The target is UDP-glucose 4-epimerase from Bacillota, possibly one domain of it; this enzyme interconverts UDP-glucose and UDP-galactose. Every structure and every binding outcome described here is a computer prediction, and none has been measured at the bench.

Target: MKKANTYLFKKQILESKEITVTDSNMTRFMMTLSEAVDLTLEACVRAQGGEIFVLKMPVICLKDLVDVTIEEVSKKYNVNSEEIKIKEIGLRPGEKLYEELMTCEESKNAVELDRMFVIPSLYSNKFSGENEGAPLAKVQNYSSHNQIPLTKQELKELILKEEII

The binder is a nanobody, numbered sequentially along its chain rather than by an antibody scheme.

Starting binder: DVQLVESGGGVVQPGGSLRLSCVASGYSVSGLSLGWYRQAPGKEREKVAHINLENSADYADSAKGRFTISRDESKNTVYLQMNSLRPEDTAAYYCRAFDVRSVQDYWGQGTLVTVSS

Co-folded model of the target and the binder:
Amino acid sequence: MKKANTYLFKKQILESKEITVTDSNMTRFMMTLSEAVDLTLEACVRAQGGEIFVLKMPVICLKDLVDVTIEEVSKKYNVNSEEIKIKEIGLRPGEKLYEELMTCEESKNAVELDRMFVIPSLYSNKFSGENEGAPLAKVQNYSSHNQIPLTKQELKELILKEEII
Amino acid sequence: DVQLVESGGGVVQPGGSLRLSCVASGYSVSGLSLGWYRQAPGKEREKVAHINLENSADYADSAKGRFTISRDESKNTVYLQMNSLRPEDTAAYYCRAFDVRSVQDYWGQGTLVTVSS
Repeated sequence: MKKANTYLFKKQILESKEITVTDSNMTRFMMTLSEAVDLTLEACVRAQGGEIFVLKMPVICLKDLVDVTIEEVSKKYNVNSEEIKIKEIGLRPGEKLYEELMTCEESKNAVELDRMFVIPSLYSNKFSGENEGAPLAKVQNYSSHNQIPLTKQELKELILKEEII
Repeated sequence: DVQLVESGGGVVQPGGSLRLSCVASGYSVSGLSLGWYRQAPGKEREKVAHINLENSADYADSAKGRFTISRDESKNTVYLQMNSLRPEDTAAYYCRAFDVRSVQDYWGQGTLVTVSS
């Protein structure tokens, strides 16, 4: 998870008791620091040059992130959660309700591994070594609105496990 | 590493019941966050029921009062008991497991439920 979002919400709760939210229907990909380290090391082991490694990540709903953050910060700092107001300010120009992980065009030659996708080098149409023979990824847009988000409870458990709050 | 196999789908008349089963291998279901999802033709996959590590269940509004999710650790299986079935419950039903420790999401291949007269 991007620390900036939870850190900002925490400050808003403690300082003004009003959280500003772009749009509660937004979805975003979430990656913990431990995941980022583990998957980056795996990509380094597999890399042969020029490939793009696209890491698989769970999706979260912004509404659930706000709810969990209010719940956990209120509990930790003895704040009355009912006093906390949520102000939806809307999308900024160019801002989307979702994030894209891999475009349909990128997916045409991608292979799918357990924890990541691998897009071949622009100058090589074929993989070799550890990526040779891996199954082709489904050709589609890979975006946060096309993936089932974590439940609120799963998100809470992940946040607590990773000590993000 | 976790493999999920659903069963128990079929054709049933409105008002009928089905019990879906999802057998896990590779890990114990006691260590997983588990749920049932469904996807009707032309619609997005949606949550039906979820059971957390503490056996607390959560249901979609469309399932409350009619469906029950449960976990049987001795059989390494999660169930969805579906009662009072309606035509709008017609969908492919998928078992899902999420391992918080490794942040990995696992899906079964689905079992078809058809509710029609």

The chemical problem is a mixed surface. Target helices present Glu35, Gln153, Glu154, Glu157, Leu158 and Lys161; nearby loops add Pro58, Asp114, Arg115, Ile148, Leu150 and Thr151. A binder must cover the greasy patches while answering charges of both signs. In the starting model, binder Tyr37, Arg45 and Trp107, all framework residues, lie against target Ile148, and the three CDR loops cover the rest.

Each mutant below is compared with the parent sequence, meaning the best design so far. Its substitutions are carried forward only if it is predicted to bind better.

Mutant 1: phenylalanine 98 to leucine

Problem: In CDR3, phenylalanine 98 is changed to leucine. Is this mutant predicted to be a stronger or weaker binder than the parent sequence?

Solution: Much weaker, by prediction, so the parent stays. Phe98 packs against target Leu150 and Glu154. With Leu98 the model settles on no reliable placement, so its new contacts are unknown. Leucine is also greasy but smaller and not aromatic, and it may fill this spot less well.

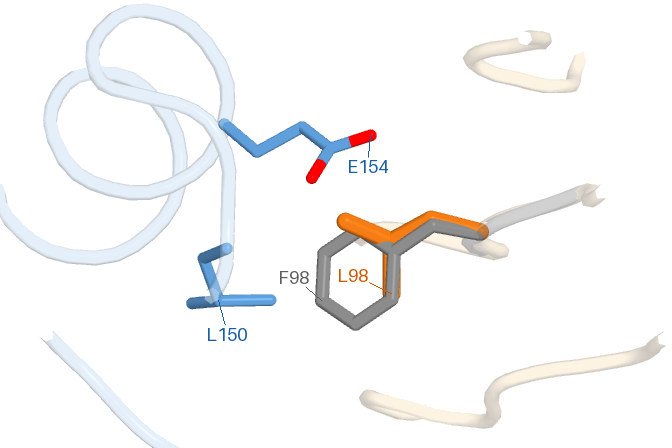
Phenylalanine 98 (gray) to leucine (orange), laid onto the parent's pose, with target Leu150 and Glu154 in blue. Only one of the repeated predictions is pictured each time, with dashes for its possible hydrogen bonds; the discussion ignores those that don't recur across predictions.

Mutant 2: serine 102 to alanine

Problem: Serine 102, also in CDR3, becomes alanine. Compared with the parent sequence, could you kindly tell me if this mutant has improved predicted binding?

Solution: No, predicted binding is on a par, and the parent is kept. Ser102 holds target Arg115 through a hydrogen bond from its backbone, and Ala102 does the same. The serine hydroxyl is probably not needed for that contact.

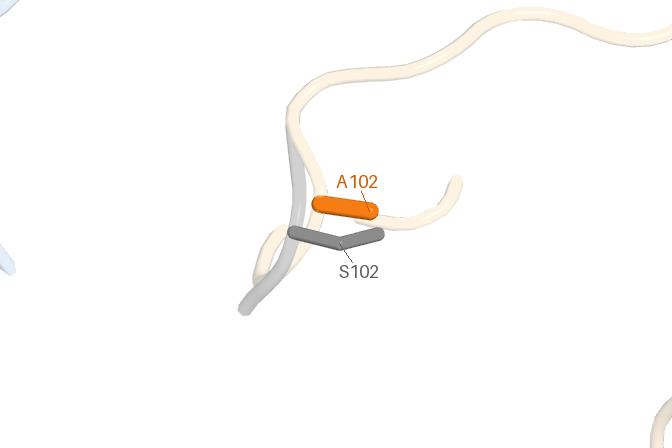
Serine 102 to alanine, with no target residue close enough to be drawn.

Mutant 3: four substitutions across three loops

Problem: Serine 33 to tyrosine (CDR1), histidine 50 to asparagine and asparagine 52 to glutamine (both CDR2), and phenylalanine 98 to leucine (CDR3) are made together. Keep or toss, on predicted binding?

Solution: Toss; predicted binding worsens greatly. In the parent, Ser33 and His50 each hydrogen-bond to target Glu154, His50 also packs on Thr151, Asn52 lies on Gln153, and Phe98 covers Leu150 and Glu154. None of the four replacements has a trustworthy modelled position. Leucine 98 alone was already predicted to be very damaging, so it may account for much of the loss; the other three cannot be judged from this mutant.

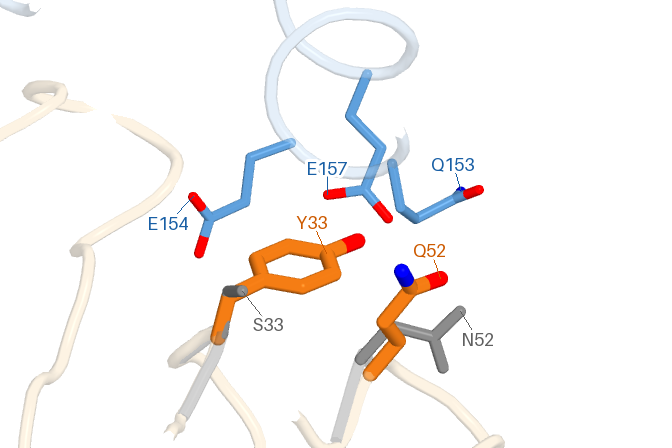
Serine 33 to tyrosine and asparagine 52 to glutamine, laid onto the parent's pose, with target Gln153, Glu154 and Glu157.

Mutant 4: leucine 53 to tyrosine, arginine 101 to glutamine

Problem: One substitution falls in CDR2 (leucine 53 to tyrosine) and one in CDR3 (arginine 101 to glutamine). Would one anticipate this mutant to bind the target less well than the parent sequence?

Solution: Yes, weaker binding is predicted, and the parent stands. Leu53 makes only slight contact with target Glu157, and Arg101 only slight contact with Lys161. The new side chains are not placed with confidence. Such light contacts do not explain the loss, and the two substitutions are not separated.

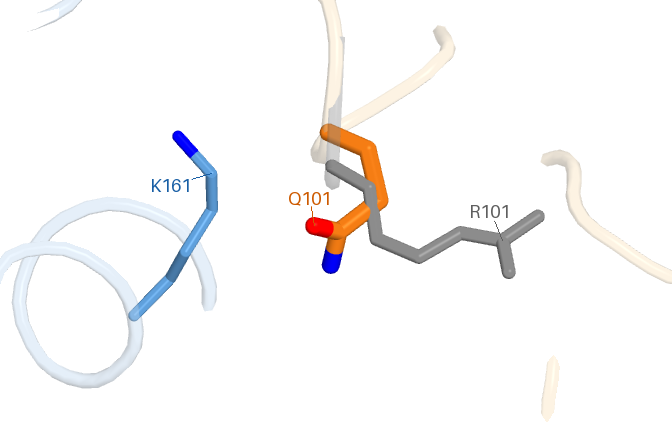
Arginine 101 to glutamine, with target Lys161.

Mutant 5: valine 100 to threonine, serine 102 to phenylalanine

Problem: Both substitutions are in CDR3. For my report I need a short answer, if you would be so kind: what is their expected effect on binding?

Solution: Expected to diminish binding, and by a large margin, so neither is carried forward. Val100 packs on target Glu157 and Lys161, while Ser102 makes its backbone hydrogen bond to Arg115. Neither new residue is reliably modelled. Phenylalanine is far bulkier than serine and may not fit, though the threonine could share the blame.

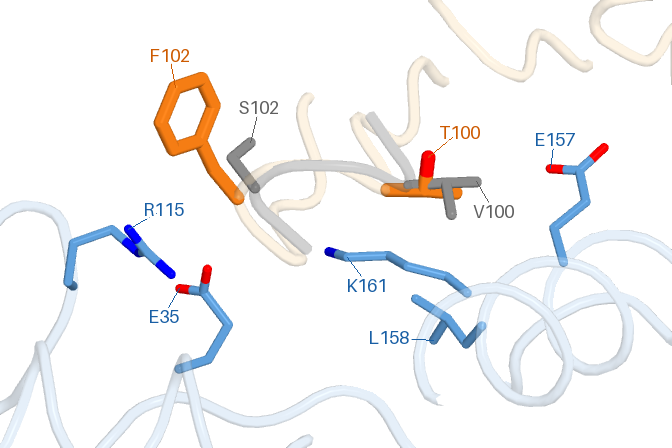
Valine 100 to threonine and serine 102 to phenylalanine, with target Glu35, Arg115, Glu157, Leu158 and Lys161.

Mutant 6: four substitutions in CDR2 and CDR3

Problem: Histidine 50 becomes lysine, leucine 53 tyrosine, serine 102 asparagine and valine 103 leucine. Is this mutant predicted to bind more strongly or more weakly than the parent sequence?

Solution: More weakly, so the parent remains. His50 touches target Thr151 and hydrogen-bonds to Glu154; Leu53 grazes Glu157; Ser102 bonds to Arg115 through its backbone; Val103 nestles against Glu35, Pro58 and Leu158. The model is unsure of all four replacements. A positive lysine ought to suit Glu154, so simple charge does not explain the result, and no single substitution can be blamed.

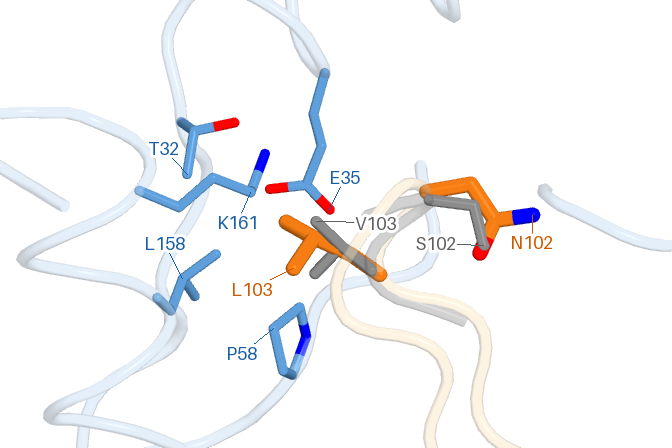
Valine 103 to leucine and serine 102 to asparagine, laid onto the parent's pose, with target Thr32, Glu35, Pro58, Leu158 and Lys161.

Mutant 7: asparagine 52 to glycine

Problem: In CDR2, asparagine 52 loses its side chain altogether, becoming glycine. Set beside the parent sequence, has predicted binding improved?

Solution: Yes, it is predicted to improve, and glycine 52 joins the parent sequence. Asn52 had packed on target Gln153; Gly52 has no steady contact. Its neighbours take over: His50 now packs on Gln153 and Leu53 packs properly on Glu157. Removing the side chain may give them room.

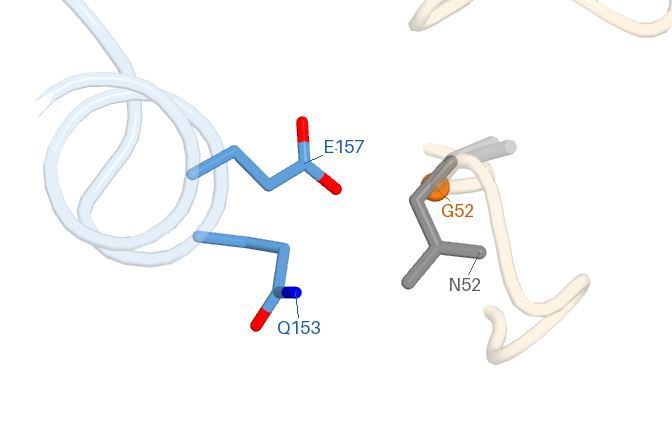
Asparagine 52 to glycine, with target Gln153 and Glu157.

Mutant 8: arginine 101 to lysine, serine 102 to proline

Problem: Two adjacent CDR3 residues change in the glycine 52 parent. Keep or toss, on predicted binding?

Solution: Toss; binding is predicted to fall sharply. Arg101 only brushes target Lys161, and Ser102 supplies the backbone hydrogen bond to Arg115. Neither replacement is confidently positioned. Lysine preserves the positive charge, whereas proline stiffens the backbone and may disturb that bond, but the pair was not split.

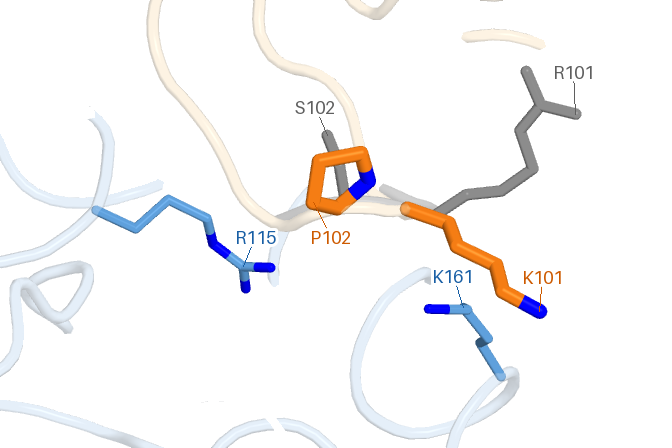
Arginine 101 to lysine and serine 102 to proline, with target Arg115 and Lys161.

Mutant 9: serine 102 to alanine, in the glycine 52 parent

Problem: This substitution was seen in mutant 2, but the parent now carries glycine 52. Would one anticipate weaker binding than the parent's?

Solution: Yes, much weaker binding is predicted, and serine 102 stays. It makes a backbone hydrogen bond to target Arg115, and alanine's placement is uncertain here. The contacts do not explain why a change that was neutral beside Asn52 looks so costly beside Gly52.

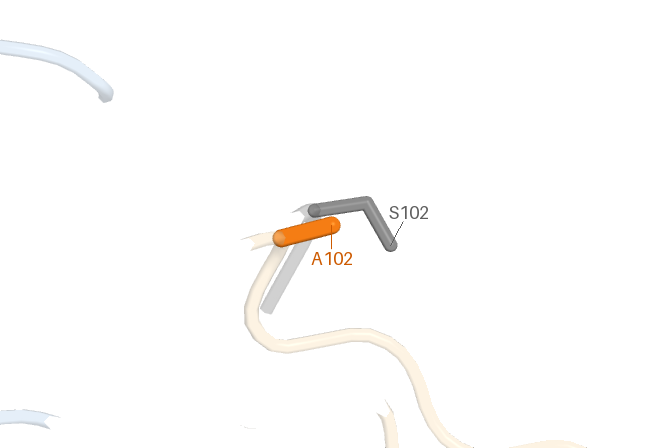
Serine 102 to alanine, laid onto the parent's pose, with no target residue close enough to be drawn.

Mutant 10: serine 33 to phenylalanine

Problem: In CDR1, a small polar residue gives way to a large aromatic one. What, in brief, is the expected effect on binding?

Solution: Expected to diminish it greatly; the parent is unchanged. Ser33 packs on target Glu154 and hydrogen-bonds to it. Phe33 has no dependable modelled contacts. Its side chain cannot form that hydrogen bond, which may matter in this particular background.

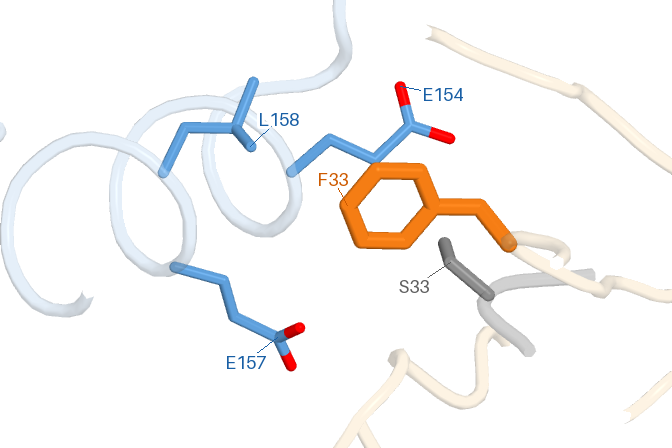
Serine 33 to phenylalanine, with target Glu154, Glu157 and Leu158.

Mutant 11: arginine 96 to valine

Problem: A charged residue at the start of CDR3 becomes a greasy one. Is the mutant predicted to be a stronger or weaker binder than the parent sequence?

Solution: Much weaker, so arginine 96 is retained. Arg96 forms a salt bridge with target Glu154. Valine carries no charge and cannot replace it, which probably leaves the glutamate unanswered; where Val96 itself sits is unclear.

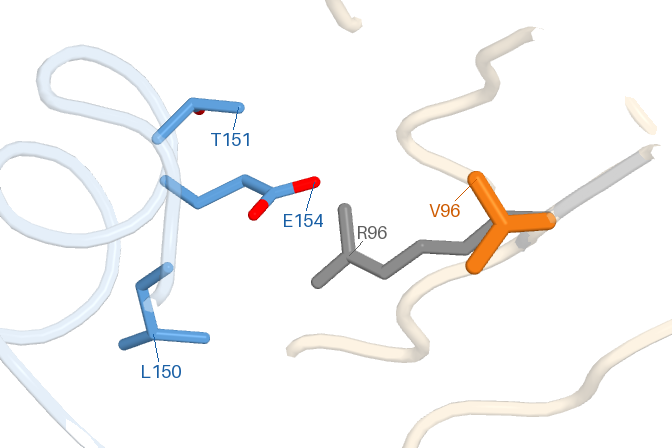
Arginine 96 to valine, laid onto the parent's pose, with target Leu150, Thr151 and Glu154.

Mutant 12: arginine 96 to isoleucine, serine 102 to asparagine

Problem: Position 96 is tried with another greasy residue, alongside a change at 102. Does this mutant improve on the parent sequence's predicted binding?

Solution: No, predicted binding declines severely, and both substitutions are dropped. The parent's salt bridge from Arg96 to target Glu154 and backbone hydrogen bond from Ser102 to Arg115 are both put at risk, and neither new residue is firmly placed. Isoleucine, like valine, cannot form the salt bridge, a likely contributor; asparagine's share is unknown.

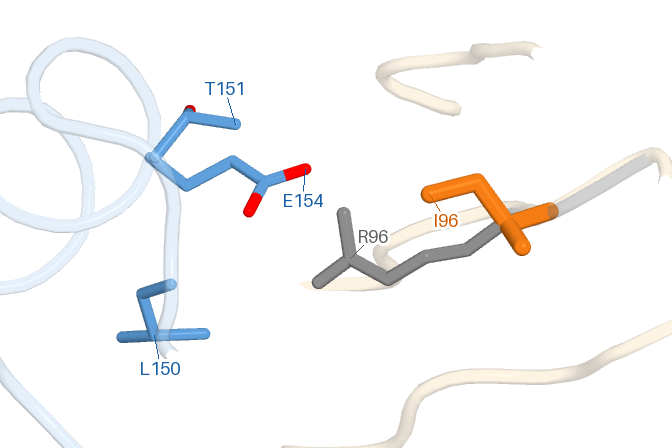
Arginine 96 to isoleucine, laid onto the parent's pose, with target Leu150, Thr151 and Glu154.

Mutant 13: four substitutions across three loops

Problem: Serine 33 becomes aspartate, leucine 53 histidine, phenylalanine 98 arginine and valine 103 leucine. Keep or toss, on predicted binding?

Solution: Toss; a large loss is predicted. The parent's Ser33 hydrogen-bonds to target Glu154, Leu53 packs on Glu157, Phe98 covers Leu150 and Glu154, and Val103 sits against Glu35, Pro58 and Leu158. No replacement has a reliable pose. Aspartate 33 would bring negative charge towards Glu154, a plausible penalty, but the four effects cannot be untangled.

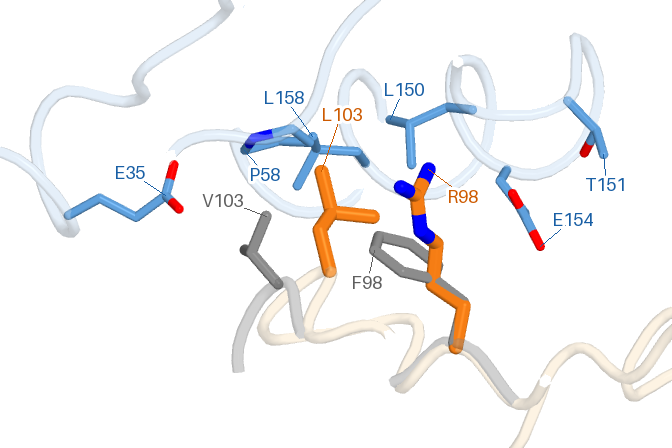
Valine 103 to leucine and phenylalanine 98 to arginine, laid onto the parent's pose, with target Glu35, Pro58, Leu150, Thr151, Glu154 and Leu158.

Mutant 14: serine 56 to threonine, aspartate 105 to valine

Problem: One substitution is in CDR2 and the other in CDR3. Would one anticipate this mutant to bind less well than the parent sequence?

Solution: No; better binding is predicted, and both substitutions enter the parent sequence. Neither original residue had a steady contact. Thr56 now lightly touches target Gln153, and Val105 lightly touches Leu150, where a greasy side chain may suit better than a charged one. Elsewhere, Ser33 moves its hydrogen bond from Glu154 to Glu157, and Gln104 loses its packing on Arg115. The pair's gain cannot be divided.

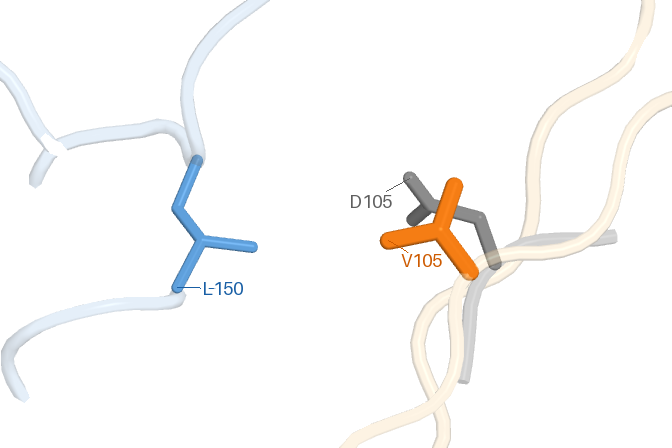
Aspartate 105 to valine, with target Leu150.

Mutant 15: serine 33 to tyrosine, leucine 53 to tyrosine

Problem: Two tyrosines are introduced, one in CDR1 and one in CDR2. What is the expected effect on binding?

Solution: Expected to diminish it, so the parent holds. Tyr33 spreads over target Gln153, Glu154 and Glu157, where Ser33 had packed on Glu154 and hydrogen-bonded to Glu157. Tyr53, however, only grazes Glu157, where Leu53 had packed and made a backbone hydrogen bond. Gln104 gains a hydrogen bond to Glu35, while His50 loses its contacts with Gln153 and Glu154. The weakened grip at 53 may outweigh the gains.

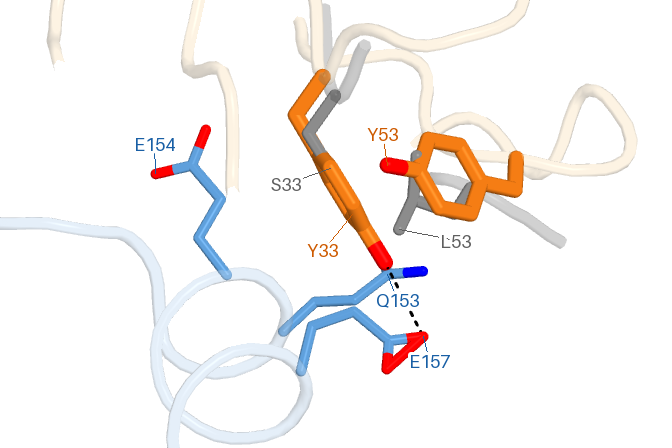
Serine 33 to tyrosine and leucine 53 to tyrosine, with target Gln153, Glu154 and Glu157.

Mutant 16: four substitutions in CDR1 and CDR3

Problem: Serine 33 becomes phenylalanine, aspartate 99 asparagine, arginine 101 aspartate and serine 102 alanine. Is this mutant predicted to be a stronger or weaker binder than the parent sequence?

Solution: Stronger, so all four are carried forward. Phe33 packs on target Gln153, Glu154 and Glu157, replacing Ser33's contacts with the two glutamates. Asp101 forms a salt bridge with Lys161, where Arg101 had merely packed; opposite charges plausibly help here. Ala102 makes a backbone hydrogen bond to Arg115, which Ser102 had only lightly touched. Residue 99 has no steady contact before or after. His50 again loses Gln153 and Glu154, so that loss need not be decisive. The gain belongs to the group.

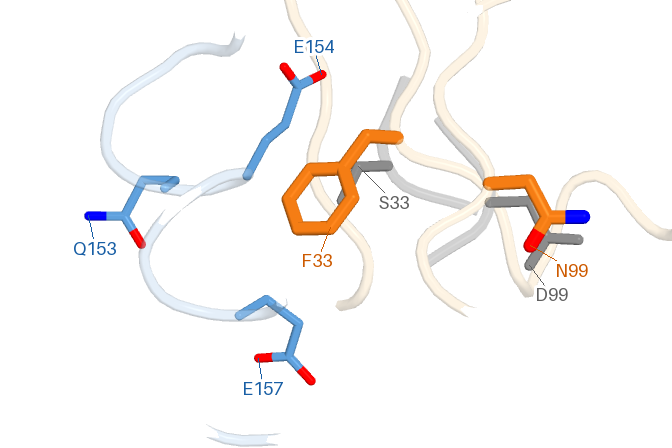
Serine 33 to phenylalanine and aspartate 99 to asparagine, with target Gln153, Glu154 and Glu157.

This last mutant is the best design overall, and its binding is predicted to be far stronger than the starting binder's.

Final binder: DVQLVESGGGVVQPGGSLRLSCVASGYSVSGLFLGWYRQAPGKEREKVAHIGLENTADYADSAKGRFTISRDESKNTVYLQMNSLRPEDTAAYYCRAFNVDAVQVYWGQGTLVTVSS

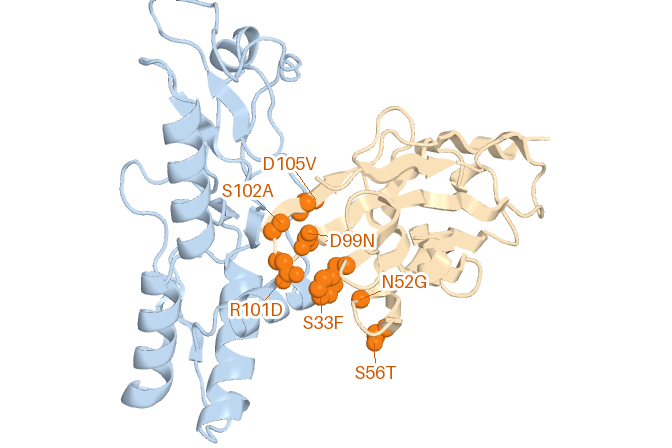
The whole final complex, target pale blue and binder pale orange, with the side chains that differ from the start as orange spheres.

What this target wants from a binder

The predictions favor a positive residue at 96 to pair with target Glu154: valine alone, and isoleucine in a pair, both fare much worse. They favor phenylalanine at 98 against Leu150 and Glu154, since leucine alone is a large loss. Valines at 100 and 103 pack around Glu157, Leu158, Lys161, Glu35 and Pro58; their replacements appear only in losing groups, so keeping them is prudent rather than proven. Tyr37, Arg45 and Trp107 cover Ile148 and were never varied.

In CDR2, glycine at 52 is favored on its own evidence. Leucine at 53 looks worth keeping, as every mutant with tyrosine or histidine there loses, though always in company. At 101, aspartate can pair with Lys161, but its benefit is seen only within a group.

Positions 33 and 102 depend on their surroundings. Phenylalanine 33 and alanine 102 each look very poor alone in the glycine 52 parent, yet both sit in the best design. Retest such residues whenever the background changes. Avoid stripping the charge from 96 or shrinking 98, and be wary of adding negative charge beside Glu154.